The target is a GIY-YIG nuclease family protein from Cyanophyceae, the cyanobacteria. Its binding site runs along one face of a helix, where leucine and phenylalanine sit among polar side chains, and extends onto nearby loops, one of them rich in phenylalanine.

Target sequence: MDSPFLKRWKADVYRYQQRILTEQTVQQPSLLEDLTPDSMIDSGLVKSGLANKGWEAIADQISPFDLKLHNFFFFQWPADRHPDSACLYFVMDTTASLLLYVGETCRANQRWKGVHDCKQYVLNYQSLHFQHNIPTAINTGFWWDAPTENRPRQQLESLLIRKWRSPFNKENWQFWHTPFVQT

The starting design was a helical minibinder of 92 residues: GEEEKKKALEIAKMGFKGLDELLKEGASAKDIKILATLTIIEIGSNTEDKEFIEKLKKLHNKVWDTPDDADKKELIKDFKKDLNALLKEKFS

All structures and binding effects described here were predicted by computation, and none was measured. Each design was made from the current lead, meaning the best design so far, and compared with it.

The first design carried G15F in binder helix 1, where glycine had made no steady contact with the target. In the computational screen, it was predicted to weaken binding. The new ring lay against target F73 and F74, a plausible aromatic pairing that does not explain the loss.

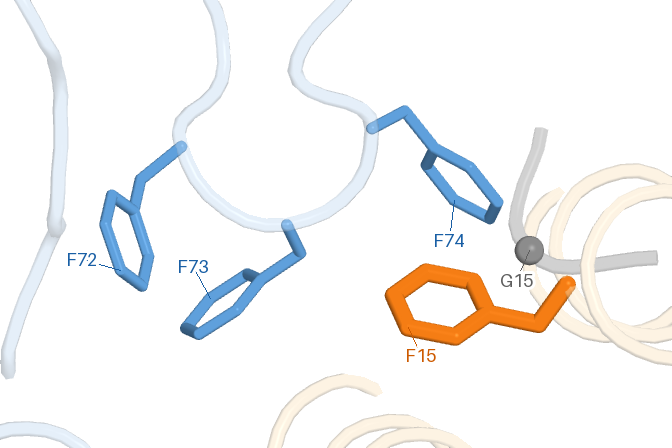
G15F beside target F72, F73 and F74, with the old side chain in gray, the new one in orange and target residues in blue. In every panel, a dashed line is a polar contact in that particular model; only those that persist from model to model count as bonds in the text.

Next came M14W and G15I in helix 1, with L38F and E42M in helix 2. Binder L38 had rested on target L123 and Q126, E42 had grazed target N71, and the others had no regular partner. The set seemed to hurt predicted binding badly. The binder could not be placed reliably, perhaps because of the added bulk.

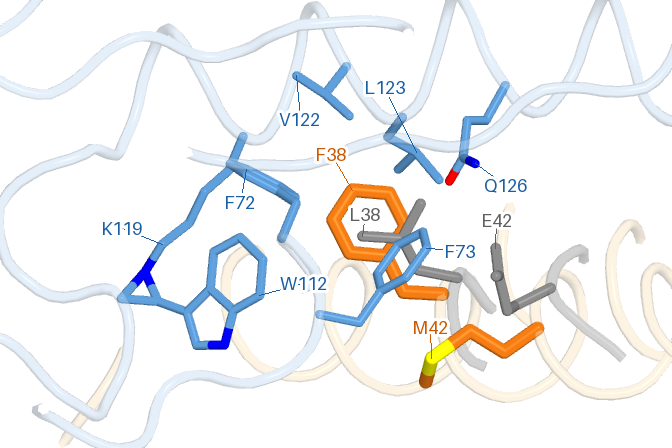
L38F and E42M near target F73, L123 and Q126.

Another design combined I11M, D31Y, I41S and S45H. Binder D31 had formed a salt bridge with target K119, and I41 had pressed against target Q126 and F130, while I11 and S45 made only glancing contacts. Predicted binding suffered greatly. No dependable complex emerged, and removing both a charge pair and a hydrophobic contact may have been too much.

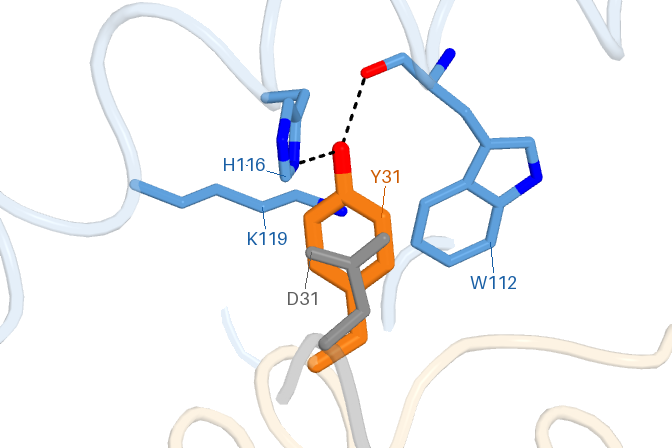
D31Y with target W112, H116 and K119.

E25Y, L35W, I41Y and E42I followed. The substantial contacts here had been binder L35 against target F73 and W112, and binder I41 against target Q126 and F130. In this variant, the modelled interaction was severely weakened. The binder's position became uncertain, possibly because the large rings did not fit along helix 2.

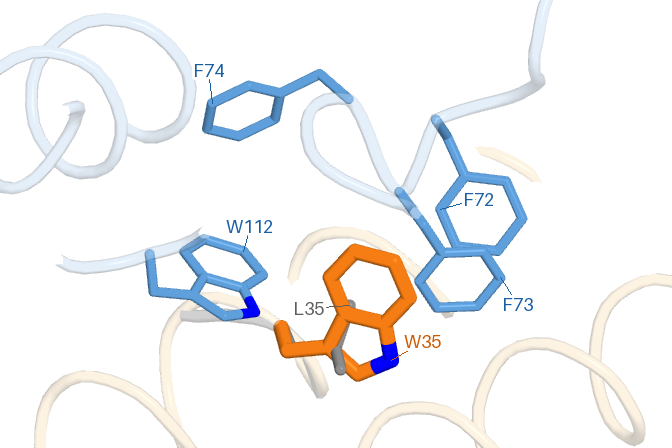
L35W, laid onto the earlier design's pose, near target F72, F73, F74 and W112.

L56I changed a helix 3 leucine that had brushed target F130. The predicted consequence was weaker binding. Isoleucine made fuller contact with F130, so the contacts offer no explanation, though its lower preference for helices might have mattered.

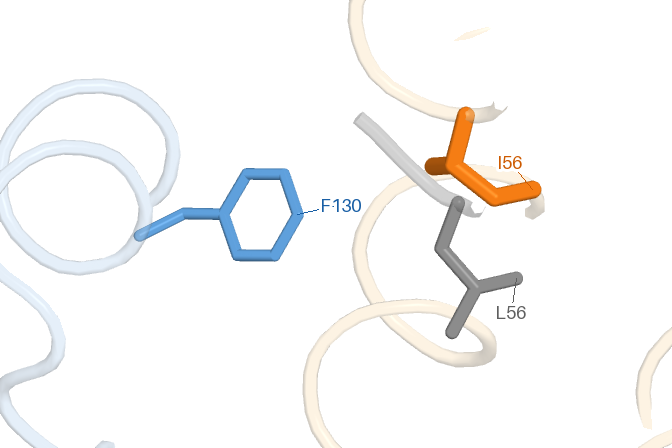
L56I next to target F130.

The next replacements were L22Y, T39Q, E42R and I53V. Binder L22 had leaned on target W112, while T39 had skimmed target F73, E42 target N71, and I53 target F130 and N133. The screen predicted weaker binding. Binder R42 hydrogen-bonded to N71 and met F73, but Y22 shifted to target F75 and Q39 lost contact, with V53 much as before. The losses may have outweighed the gains.

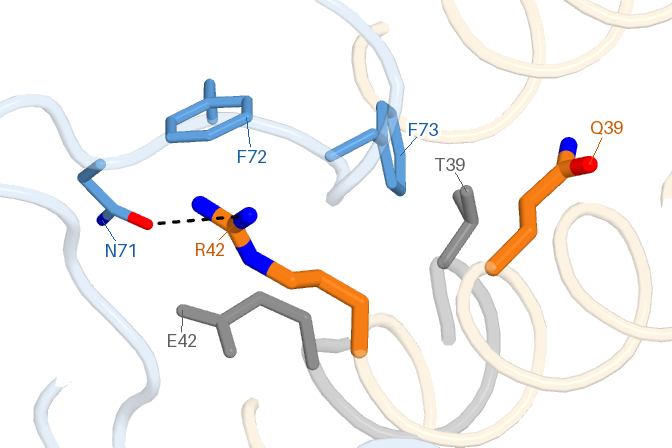
E42R and T39Q beside target N71, F72 and F73.

W64I replaced a helix 3 tryptophan that had sat against target L123. It seemed to help predicted binding, and this design became the current lead. Isoleucine only grazed L123, so the benefit may have been indirect, with the smaller side chain letting the binder settle differently. In this lead, binder I11 and T39 rested on target F73, binder E42 hydrogen-bonded to target N71, and binder H60 and N61 did so to target Q131.

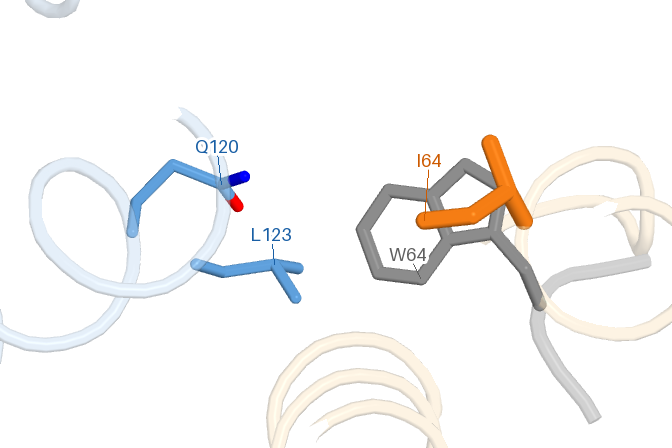
W64I with target Q120 and L123.

With W64I carried forward, the next design added I11L, E21I, T39F and N61Q. Binder I11 and T39 had contacted target F73, E21 had brushed target Q76, and N61 had bonded to target Q131. Computed binding suffered heavily. Binder F39 reached target F73 and F74, and binder E25 gained a salt bridge to target R111. However, L11 let go of F73 and both hydrogen bonds to Q131 disappeared, which probably cost more.

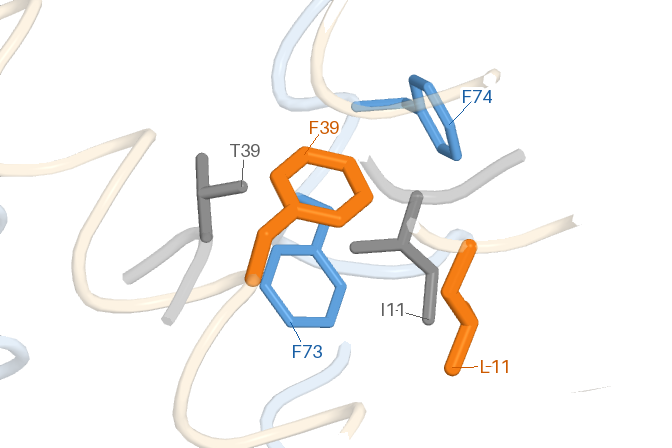
T39F and I11L near target F73 and F74.

I34D put an acid in helix 2, where isoleucine had nestled against target K119, Q120 and L123. In this variant, the predicted interaction was weakened. Aspartate kept only L123, which binder T37 no longer contacted. A short, charged side chain was probably a poor cover for leucine and the nonpolar stem of lysine.

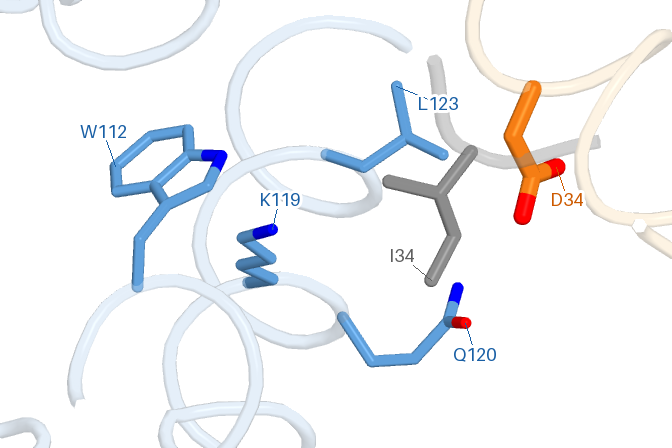
I34D among target W112, K119, Q120 and L123.

K30R exchanged a helix 2 lysine lying against target Q120. The computed result was essentially preserved binding, and the current lead stayed. Arginine lightly touched target V115 and Q120, suggesting that either long, positive side chain suited this spot.

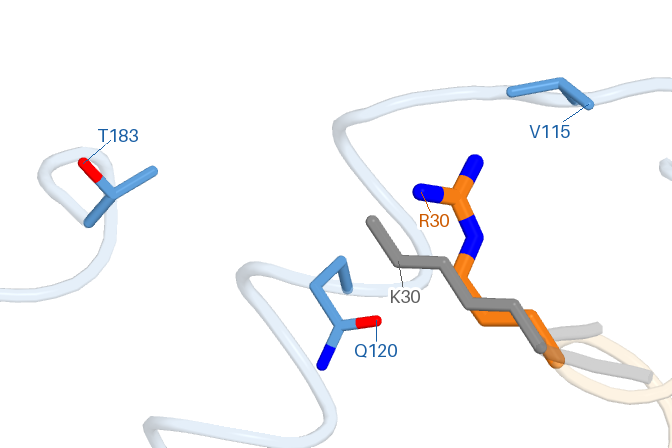
K30R near target V115, Q120 and T183.

L22F altered the helix 1 leucine that had rested on target W112. It was predicted to leave binding about unchanged and was not kept. Phenylalanine met target F75 instead, apparently trading one hydrophobic contact for a comparable one.

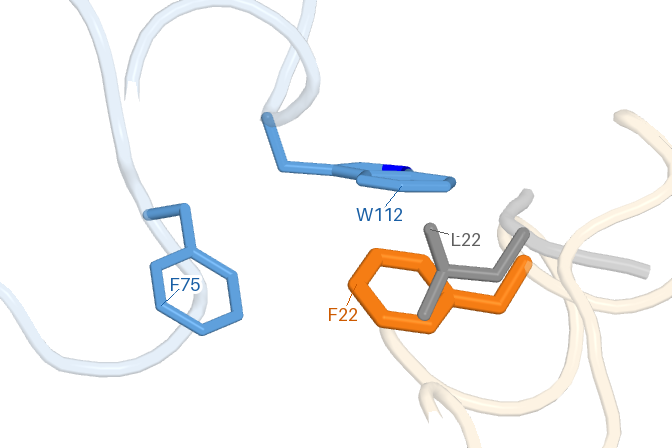
L22F with target F75 and W112.

L22Q, K30R, L38F and L56A came together. Binder L22 and K30 had touched target W112 and Q120, L38 had sat among target F72, F75, L123 and Q126, and L56 had skimmed target F130. The combination seemed to matter little for predicted binding, so the current lead held. Binder R30 hydrogen-bonded to Q120 and F38 kept most of leucine's partners, perhaps offsetting lost packing on target W112, F73 and F130. Evidently position 38 could accommodate a ring in this setting.

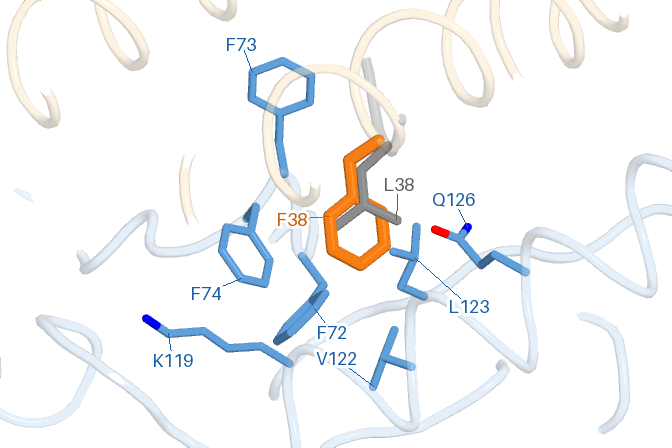
L38F among target F72, V122, L123 and Q126.

The next design held E21R, I34Y, S45L and I64Q. Binder I34 had covered target K119, Q120 and L123, while E21, S45 and I64 had grazed target Q76, T136 and L123, respectively. Modelled binding suffered sharply. Binder Y34 bonded to the backbone of K119, and L45 lay against target F130 and T136. Yet binder D31 lost its salt bridge, and the hydrogen bonds to target Q131 vanished, suggesting that local gains disturbed the wider fit.

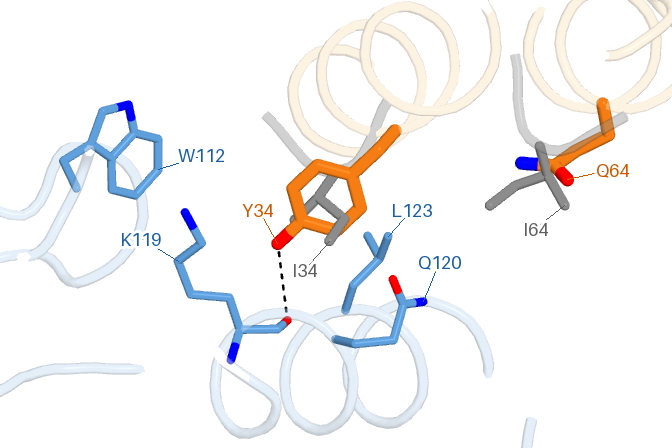
I34Y and I64Q near target K119, Q120 and L123.

Then came L22Q, L35E, T39I and E42Y. Binder L22 had contacted target W112, L35 and T39 target F73, and E42 target N71. In this variant, the computed interaction was greatly weakened. Binder I39 and Y42 kept their partners, but Q22 disengaged and E35 scarcely reached F73. Contacts with target K119, L123 and Q131 were also lost elsewhere. Placing a charge against the aromatic loop was one plausible cause.

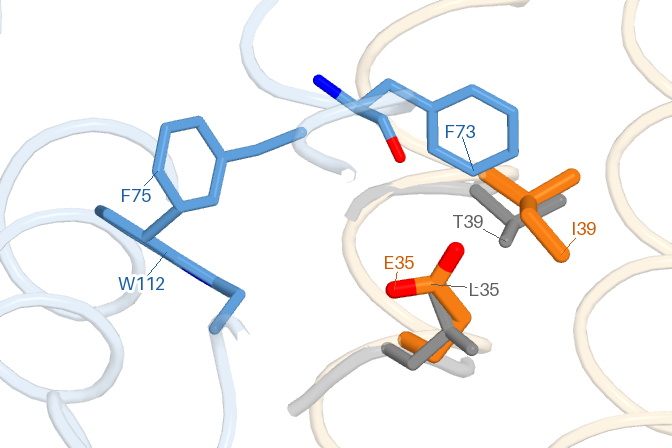
L35E and T39I beside target F73, F75 and W112.

L22I, K30Y, D31Q and T39I replaced residues that had engaged target W112, Q120, K119 and F73, in that order. The predicted consequence was much weaker binding. No trustworthy bound arrangement was found. Neutral glutamine cannot form the salt bridge to K119, which may have contributed, but its effect was not isolated.

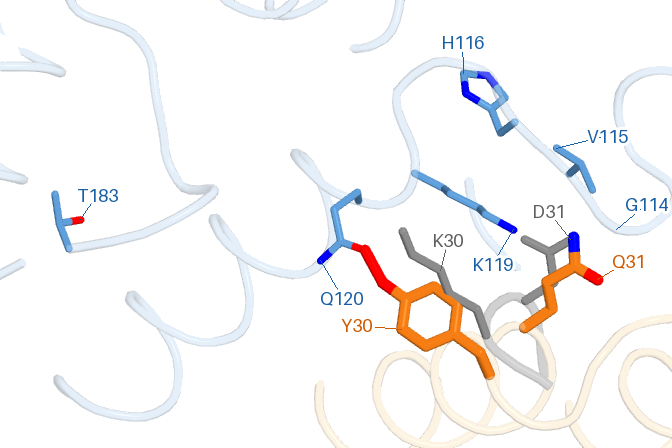
D31Q and K30Y near target H116, K119 and Q120.

K30R, T37Q, G44S and S45K all lay in helix 2. Binder K30 and T37 had rested on target Q120 and L123, while G44 and S45 had just reached target F130 and T136. The screen predicted stronger binding, making this the current lead, with all four carried forward. Binder K45 hydrogen-bonded to target Q126 and T136, R30 bonded to Q120, S44 met F130, and Q37 retained L123. Binder K57 also gained a bond to the F130 backbone. Longer polar side chains may together have repaid the loss of the H60 and N61 bonds to target Q131 and of the I34 contact with target K119.

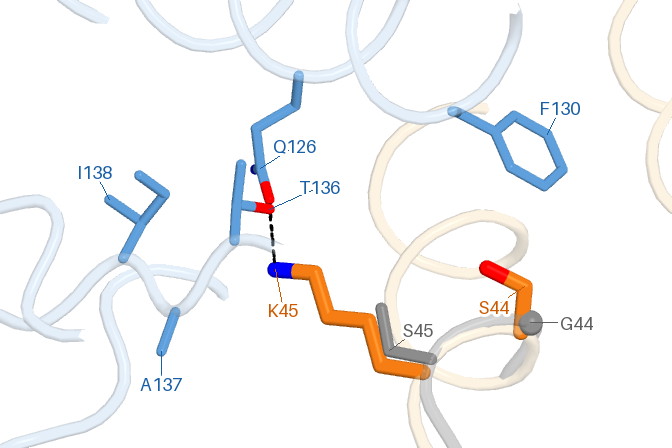
S45K and G44S with target Q126, F130 and T136.

I41Y, S44Y, K45S and K57M followed. Binder I41 and S44 had flanked target F130, K45 had bonded to target Q126 and T136, and K57 had bonded to target N133 and the backbone of F130 and Q131. The set seemed to hurt predicted binding severely. Binder Y41, Y44 and M57 all touched F130, and Y41 bonded to target S127 as binder H60 lost that bond. Both lysines' hydrogen bonds were gone, and extra bulk apparently could not substitute.

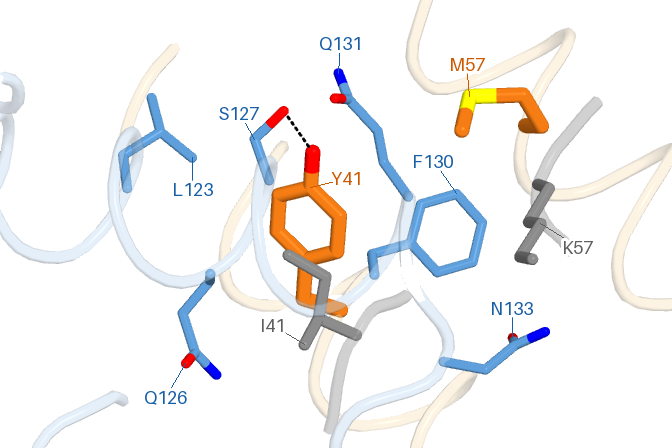
I41Y and K57M among target Q126, S127, F130, Q131 and N133.

I41L reshaped the helix 2 side chain sitting against target Q126 and F130. Predicted binding suffered greatly. Leucine kept both partners, but binder K45 lost its bond to target T136, and binder I34 lost target Q120. The branching of isoleucine may have set the seating of the whole helix.

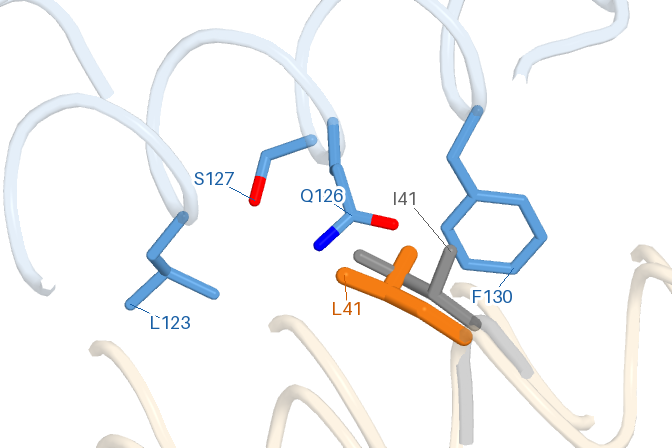
I41L beside target L123, Q126, S127 and F130.

The best design overall carried K30R, T37Q, G44S, S45K and W64I. It had a confidently modelled interface and was predicted to bind far better than the start.

Final sequence: GEEEKKKALEIAKMGFKGLDELLKEGASARDIKILAQLTIIEISKNTEDKEFIEKLKKLHNKVIDTPDDADKKELIKDFKKDLNALLKEKFS

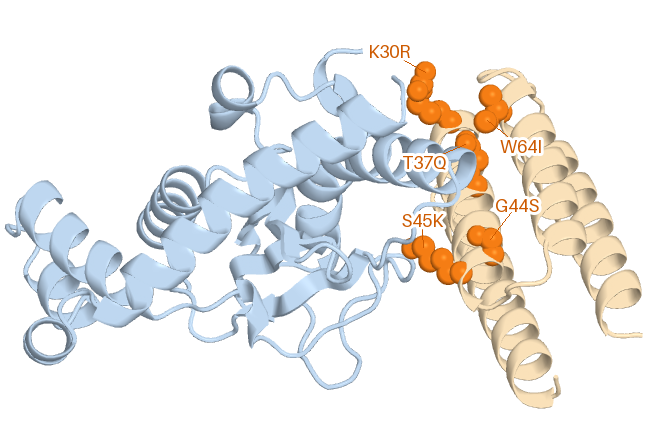
The whole final complex, with the target in pale blue, the binder in pale orange and side chains that differ from the start as orange spheres.

For this target, the predictions favor a binder whose helix 2 supplies a hydrophobic strip: I34 and L38 against target L123, L35 against the phenylalanine loop, and I40 and I41 against target F130. Binder I11, M14 and T39 add cover for that loop. Around the strip, they favor polar side chains that reach hydrogen-bond partners: binder R30 to target Q120, E42 to target N71, K45 to target Q126 and T136, H60 to target S127, and K57 to target N133 and the nearby backbone.

They also prefer isoleucine to tryptophan at binder position 64, and strongly prefer it to leucine at 41. Single replacements argue against phenylalanine at 15, aspartate at 34 and isoleucine at 56. With less certainty, combined replacements argue against putting a charge at 35, removing D31, or giving up the lysines at 45 and 57. Above all, the predictions discourage adding bulk for a new contact at the expense of those already in place.